Target, barrier-to-autointegration factor: MSSTSKKHRNFIAEPIRGKRVTELPGIGETLGERLSGRGYNTADKVLGQYLVMDRDRRSFERFLRKNCNANSKQVSDCYNGLDTWSKEFL

Starting minibinder: MSRKEEVEKMLRALESYLLILVRNDPSLLLWFANLIQSVFSDKEKELLDKFAFKMIKIMKENEGKPVEERKEIARKGFAEFKKEMEKILEEEQ

Computed backbone of the complex, before any changes:
């Protein structure tokens, strides 16, 4: 069942330019600070990592758990946002 | 996975990211090139660096054009780069 959250809908509705990492679905201030500390301060950098992982859900969700300690819901929400966005804009 | 397969995977990712950059900051191409660089040989890295700088310039010069035209420019630049990269890969067997 796809997320219907406002954050998800906002993210997938527009191009990614200039968006901070905290604008990704599932990524709040705490996770965003952790990702920024790992060199992922913008949403387009996390999207780049998603592409490097060949859009593979398991690999990408593992990356999030390892690099920002995201929980099950947070990793799923983020992946779904990126996957939906890339189907719309790629 | 063989190194050839890893390089091909990164080339697919690079092409997709380049199309994202049509609507984004072209300088992110340097960040992305550094992200994927470890799978490439020294000769391949030189080509990737040259491509990155050339493409950033081209993309900045064409920012005023329609998105679909900018995408086509990016695809043509990538296709030339990919052909050259594949030639190097064959020589490194």
């Amino acid at each position: 069942m796809s997320s219907t959250s406002k954050k998800h809908r906002n993210f997938i509705a527009e191009p990614i330019r200039g968006k901070r990492v905290t604008e990704l679905p599932g990524i709040g201030e705490t996770l965003g600070e952790r990702l920024s500390g790992r060199g992922y301060n913008t949403a387009d950098k996390v999207l780049g990592q998603y592409l490097v992982m060949d859009r593979d859900r398991r690999s990408f969700e593992r990356f999030l758990r390892k690099n920002c300690n995201a929980n099950s819901k947070q990793v799923s929400d983020c992946y779904n946002g990126l996957d939906t966005w890339s189907k719309e804009f790629l | 996975m063989s190194r050839k397969e890893e390089v091909e995977k990164m080339l697919r990712a690079l092409e997709s990211y380049l199309l994202i950059l049509v609507r984004n900051d072209p300088s992110l191409l340097l960040w992305f090139a550094n992200l994927i660089q470890s799978v490439f040989s020294d000769k391949e890295k030189e080509l990737l660096d040259k491509f990155a700088f050339k493409m950033i310039k081209i993309m900045k010069e064409n920012e005023g054009k329609p998105v679909e035209e900018r995408k086509e420019i990016a695809r043509k630049g990538f296709a030339e780069f990919k052909k050259e990269m594949e030639k190097i890969l064959e020589e490194e067997q």

Every structure and outcome here is a computed prediction, and none comes from a measurement.

## Variant 1

Problem: Predict which way the binder change Trp31Asp shifts affinity for the target.

Solution: Downward; affinity likely drops. In the starting design, our reference, Trp31 on helix 2 lies against the target's Tyr40 and Lys45. Aspartate makes no lasting contact there, and binder Tyr17 also loses its hydrogen bond to the target. A broad ring probably covers the tyrosine and the lysine's carbon chain in a way that a short, charged group cannot. The reference stays.

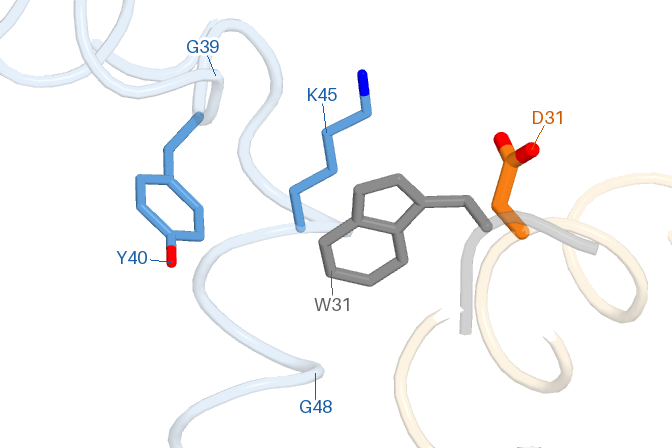
Trp31Asp is shown near target Tyr40 and Lys45, with the old side chain gray, the new one orange and target residues blue. The close-ups each come from a single predicted structure, whose polar contacts are dashed; the discussion ignores those that don't recur across predictions.

## Variant 2

Problem: Should we expect Arg12Thr + Tyr17Ser + Phe32Thr to boost binding?

Solution: No, expect a steep decline. On helix 1 of the reference, Arg12 forms a salt bridge with target Asp54, while Tyr17 touches target Gly48 and Leu51 and hydrogen-bonds to the backbone of Asp44. On helix 2, Phe32 covers target Gly48 and Val52. The variant cannot be placed reliably on the target. Glycine leaves room for rings to lie close, so losing two aromatics plausibly matters, though no change is isolated. We keep the reference.

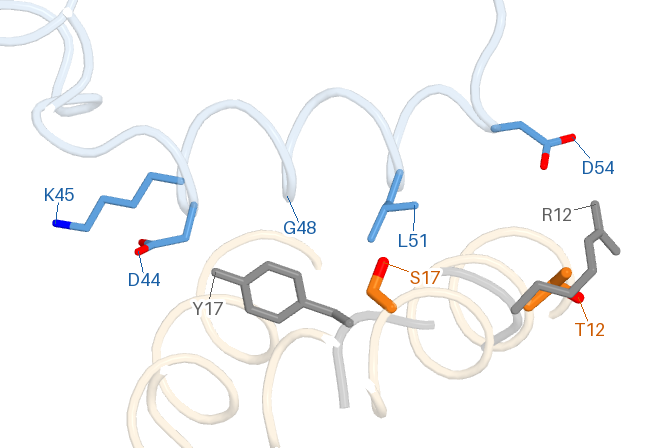
Tyr17Ser and Arg12Thr are overlaid on the reference pose near target Asp44, Gly48, Leu51 and Asp54.

## Variant 3

Problem: Is predicted binding preserved, improved or reduced following Arg23Ile + Leu28Met + Leu35Met?

Solution: Reduced, so the reference stands. At the end of helix 1, Ile23 loses arginine's contact with target Pro15. On helix 2, Met28 still touches target Asp44, and Met35 keeps target Val52 while adding Gly48. Elsewhere, binder Tyr17 and Asn24 lose their hydrogen bonds to target Asp44, and binder Ile20 parts from target Leu47. These scattered losses suggest a looser fit, which we cannot assign to one change.

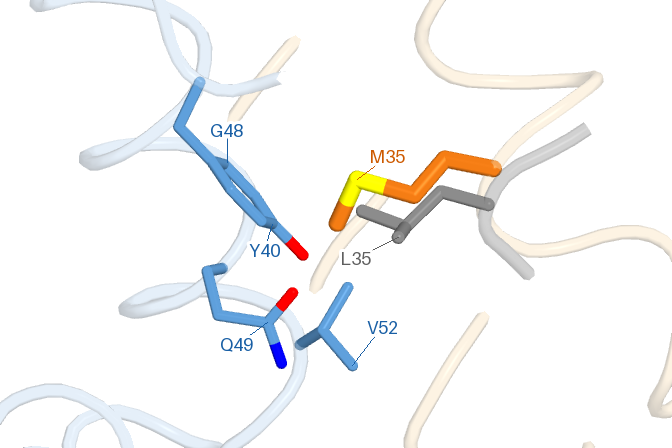
Leu35Met is shown with target Tyr40, Gly48, Gln49 and Val52.

## Variant 4

Problem: Predict the direction in which Arg12Asp + Arg23Leu + Trp31Asp moves affinity.

Solution: Downward; affinity likely falls sharply. The original residues meet the target's Asp54, Pro15, Tyr40 and Lys45, but no trustworthy bound arrangement emerges for their replacements. Trp31Asp is unfavorable alone, and binder Asp12 may add repulsion from target Asp54. None of these changes is kept.

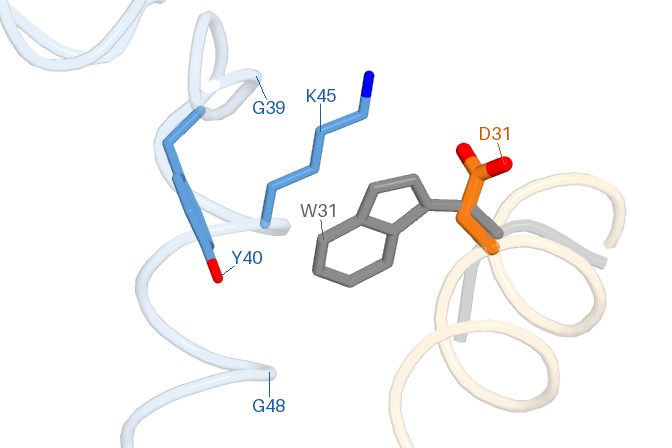
Trp31Asp is overlaid on the reference pose beside target Tyr40 and Lys45.

## Variant 5

Problem: Should we expect Ser16Asp to strengthen binding?

Solution: No, expect about the same. Ser16 on helix 1 touches target Leu51 and hydrogen-bonds to target Arg55. Aspartate keeps the first contact and turns the second into a salt bridge. The attraction may be offset by the cost of drawing water away from the charges. Serine stays.

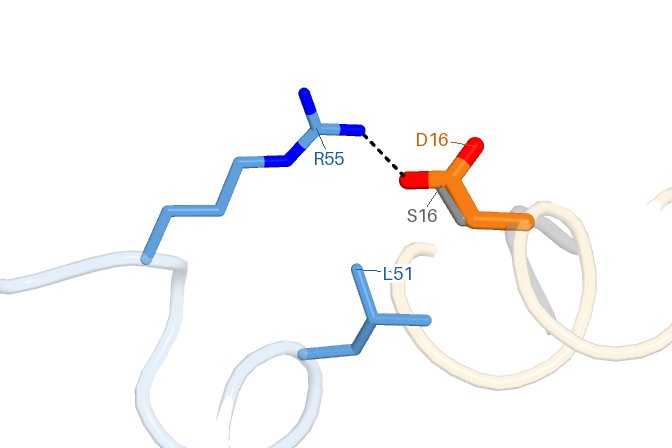
Ser16Asp is shown with target Leu51 and Arg55.

## Variant 6

Problem: Following Tyr17Phe + Arg23Tyr + Leu30Tyr, is modelled binding preserved, improved or reduced?

Solution: Improved, by a large predicted margin. Phe17 gives up the hydrogen bond to the backbone of target Asp44 but still covers Gly48 and Leu51. Tyr23 keeps the contact with target Pro15 and also reaches Phe89. Position 30, on helix 2, makes no lasting target contact before or after, and binder Asn24 loses a backbone hydrogen bond to target Arg17.

The new aromatic contact at position 23 is a tempting explanation, since rings fit well against proline and phenylalanine, but the changes arrive together. All three enter the new reference.

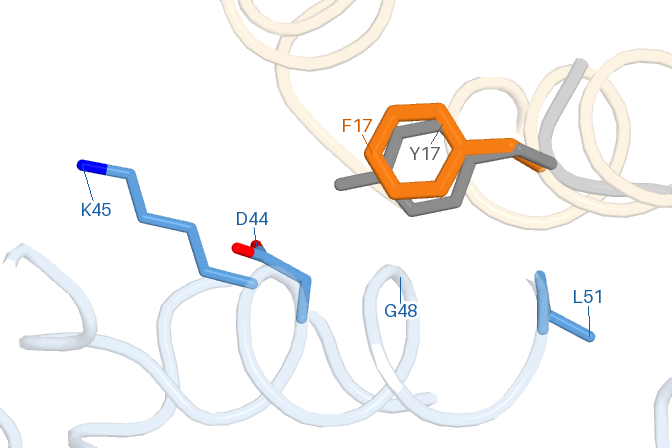
Tyr17Phe is shown with target Asp44, Lys45, Gly48 and Leu51.

## Variant 7

Problem: Predict which way Arg12Glu shifts affinity.

Solution: Downward; affinity likely drops. The salt bridge with target Asp54 gives way to two negative charges close together. Binder Lys9 forms its own salt bridge with that aspartate, but apparently does not make up for the repulsion. The reference keeps Arg12.

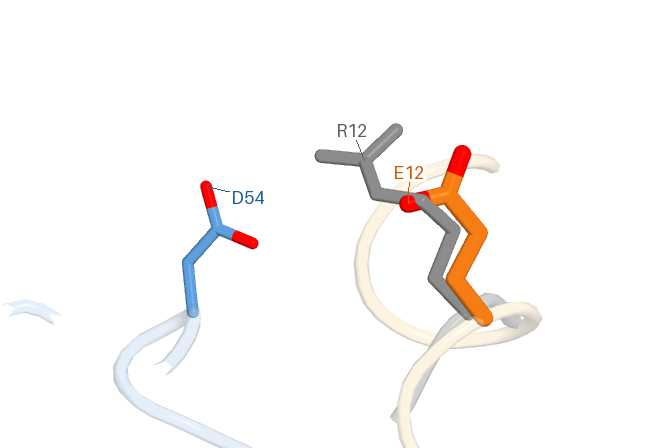
Arg12Glu is shown beside target Asp54.

## Variant 8

Problem: Should we expect a boost in binding from Arg12Tyr + Ser16Met + Trp31Gln?

Solution: No, expect a large decline. These changes remove the side chains that form the salt bridge to target Asp54, the hydrogen bond to target Arg55 and the cover over target Tyr40 and Lys45. The variant's placement is too uncertain for us to read new contacts. Disturbing both binding helices at once may be more than the interface tolerates. The reference is unchanged.

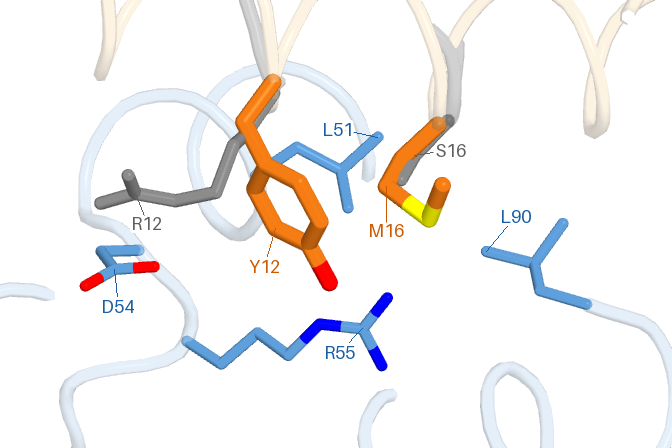
Ser16Met and Arg12Tyr are shown with target Leu51, Asp54, Arg55 and Leu90.

## Variant 9

Problem: Is predicted binding preserved, improved or reduced after Ser2Lys + Val22Ile + Tyr23Arg?

Solution: Reduced, and we keep the reference. Position 2, in the binder's opening loop, and position 22, on helix 1, have no stable contact with the target in either form. Arg23 still touches target Pro15 but loses Phe89. This supports the idea that a ring is useful at position 23, although indirect effects of the other two changes remain possible.

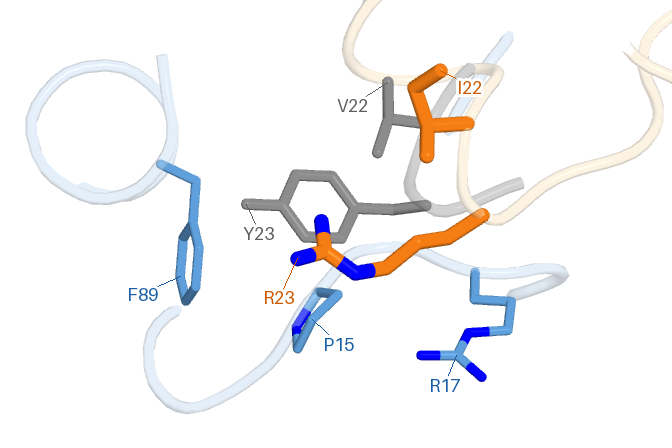
Tyr23Arg and Val22Ile are shown with target Pro15, Arg17 and Phe89.

## Variant 10

Problem: Predict the direction in which Ile20Val shifts affinity.

Solution: Upward; affinity likely rises. Ile20 on helix 1 meets a hydrophobic patch formed by target Leu47, Trp85 and Leu90. Valine, one carbon smaller, keeps only the leucines, but new contacts appear elsewhere. Binder Asn24 settles against target Asp44, binder Leu28 reaches target Lys45, and Lys71 on binder helix 4 hydrogen-bonds to the backbone of target Phe89. The smaller side chain may let the surrounding surfaces sit closer. This variant becomes the reference.

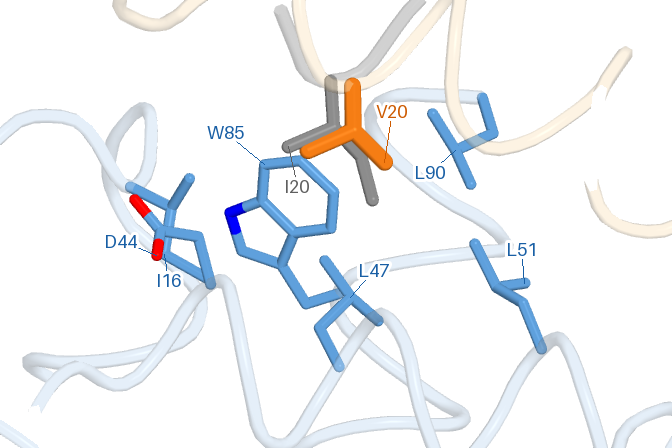
Ile20Val is shown among target residues including Leu47, Trp85 and Leu90.

## Variant 11

Problem: Should we expect Asn24Asp to boost binding?

Solution: Yes, a boost is likely. In the current reference, Asn24, in the loop after helix 1, touches target Arg17 and Asp44 and hydrogen-bonds to both. Aspartate keeps touching them and adds target Ile16, while binder Val20 gains contact with target Trp85. Yet both hydrogen bonds vanish, and a negative charge now sits close to target Asp44. The added packing or the positive charge of target Arg17 may compensate, but the contacts do not fully explain the gain. Asp24 joins the reference.

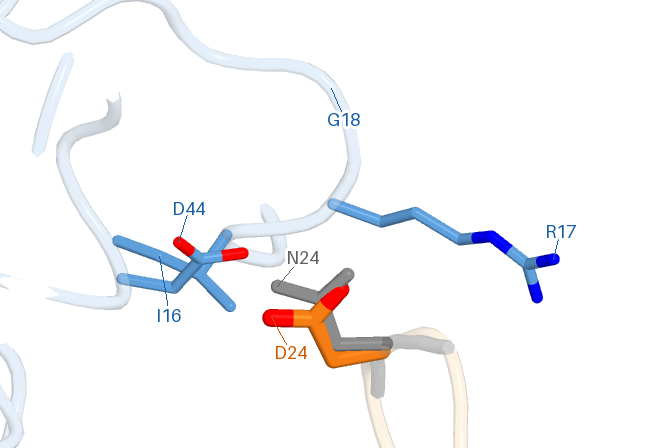
Asn24Asp is shown with target Ile16, Arg17, Gly18 and Asp44.

## Variant 12

Problem: Is computed binding preserved, improved or reduced following Val20Arg + Leu28Trp + Phe32Lys?

Solution: Greatly reduced, the prediction says. In the reference, Val20 faces target Leu47, Trp85 and Leu90, Leu28 lies along target Asp44 and Lys45, and Phe32 covers target Gly48 and Val52. The variant yields no dependable complex. Burying charges against two nonpolar patches is probably costly, and tryptophan may crowd its site, but we cannot separate these effects. The reference stays.

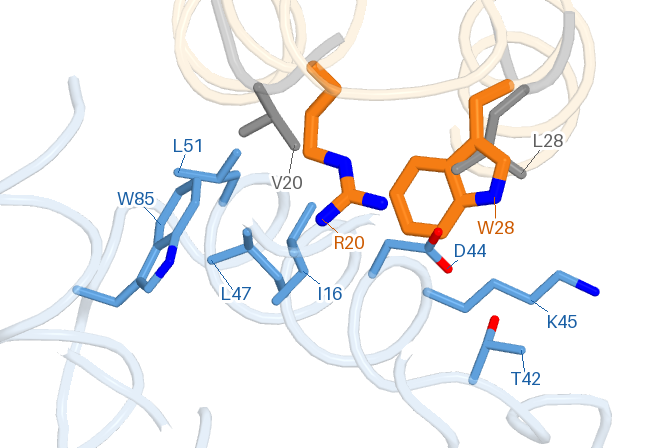
Val20Arg and Leu28Trp are overlaid on the reference pose near target Asp44, Lys45, Leu47 and Trp85.

## Variant 13

Problem: Predict which way Lys9Gln + Arg12Lys + Leu28Phe moves affinity.

Solution: Neither way; affinity is likely about unchanged. On helix 1, Gln9 still touches target Asp54 and trades contact with Met53 for a hydrogen bond to the backbone of Val52. Lys12 preserves the salt bridge to target Asp54, and Phe28, like leucine, rests on target Asp44 and Lys45. A hydrogen bond also appears between the backbones of binder Tyr23 and target Arg17. The replacements seem to do much the same jobs as the originals, and they are not carried forward.

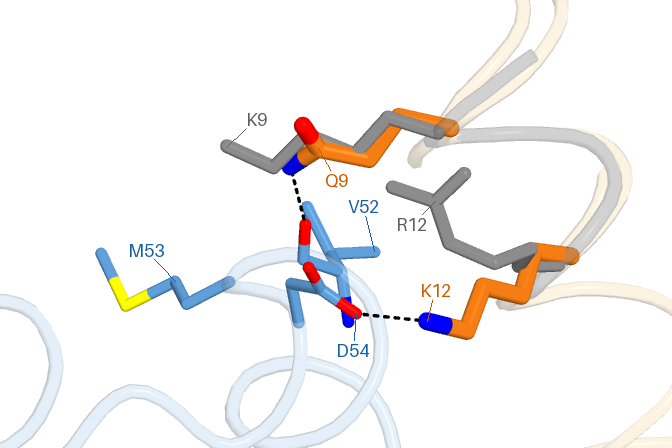
Lys9Gln and Arg12Lys are shown with target Val52, Met53 and Asp54.

## Variant 14

Problem: Should we expect Arg12His to tighten binding?

Solution: No, expect little difference. Histidine only grazes target Asp54, where arginine forms a salt bridge. That bridge may be worth less than it looks, as often happens when water competes for the charged groups. We retain Arg12.

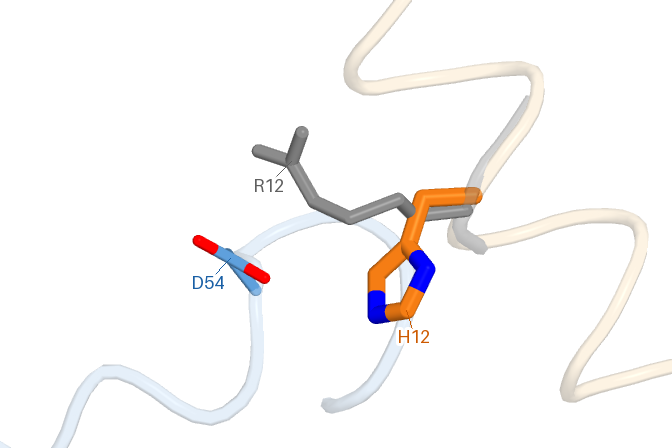
Arg12His is shown beside target Asp54.

## Variant 15

Problem: Is predicted binding preserved, improved or reduced following Arg12Asn?

Solution: Preserved, with the reference unchanged. Asparagine makes no persistent target contact, and binder Lys9 also loses touch with target Met53 and Asp54. This part of the interface seems forgiving. It also suggests that the trouble with Arg12Glu comes more from the added repulsion than from the missing salt bridge.

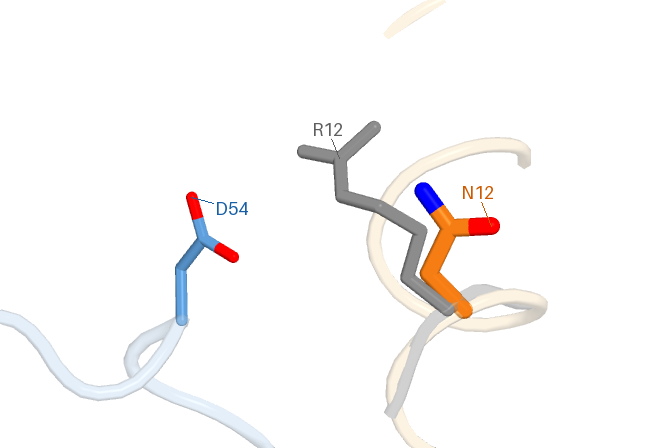
Arg12Asn is shown beside target Asp54.

## Variant 16

Problem: Predict the direction in which Val20Phe shifts affinity.

Solution: Downward; affinity likely drops. Phenylalanine keeps valine's contacts with target Leu47, Trp85 and Leu90 and adds Ile16 and Asp44. Meanwhile, binder Asp24 loses target Ile16 and gains a backbone hydrogen bond to target Arg17. Touching more residues need not mean fitting better. Valine outperforms both isoleucine and phenylalanine, which suggests that room here is limited. Val20 stays.

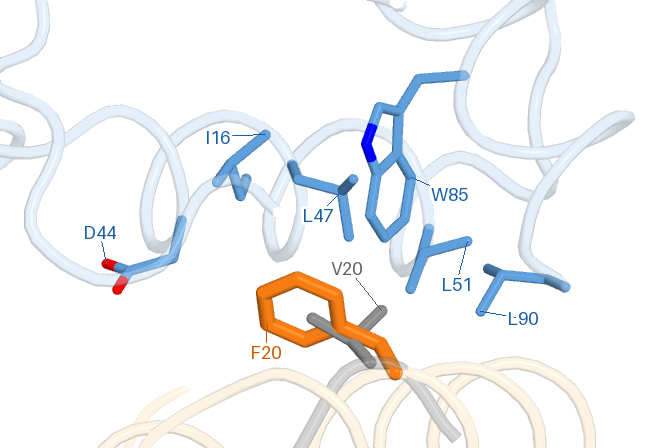
Val20Phe is shown with target Ile16, Asp44, Leu47, Trp85 and Leu90.

## What this target wants

The best design carries Tyr17Phe + Ile20Val + Arg23Tyr + Asn24Asp + Leu30Tyr. It is predicted to bind far better than the starting design, and its interface is modelled with confidence.

Final sequence: MSRKEEVEKMLRALESFLLVLVYDDPSLLYWFANLIQSVFSDKEKELLDKFAFKMIKIMKENEGKPVEERKEIARKGFAEFKKEMEKILEEEQ

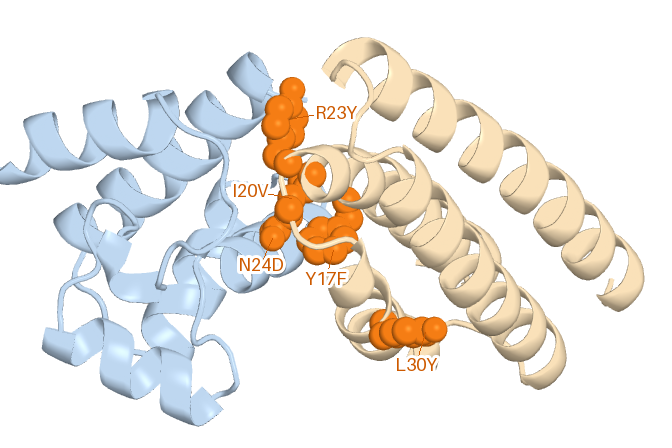
The whole final complex is shown with the target pale blue, the binder pale orange and the side chains that differ from the start as orange spheres.

The predictions favor a largely hydrophobic face on binder helices 1 and 2. Phe17 and Phe32 lie over the target's Gly48, Leu51 and Val52, flanked by binder Met10, Ala13 and Leu35. Position 31 does better with tryptophan than with aspartate against target Tyr40 and Lys45. Position 28 holds leucine against target Asp44 and Lys45, and phenylalanine appears tolerable there.

At binder position 20, the predictions favor a compact nonpolar side chain, valine, against target Leu47, Trp85 and Leu90. Tyrosine at position 23 appears to suit target Pro15 and Phe89, although it is never tested alone, and neither is binder Phe17 or Tyr30. Aspartate is preferred to asparagine at position 24, beside target Ile16 and Arg17, despite the nearby target Asp44.

The binder's polar positions near target Asp54 and Arg55 allow more freedom. Position 12 accepts arginine, histidine, asparagine and apparently lysine, and position 16 takes serine or aspartate. The predictions argue against a negative charge at position 12 or 31 and against extra bulk at position 20. Less directly, since the evidence comes from combined changes, they also discourage a charge at position 20 and polar or charged replacements for the rings at positions 17 and 32.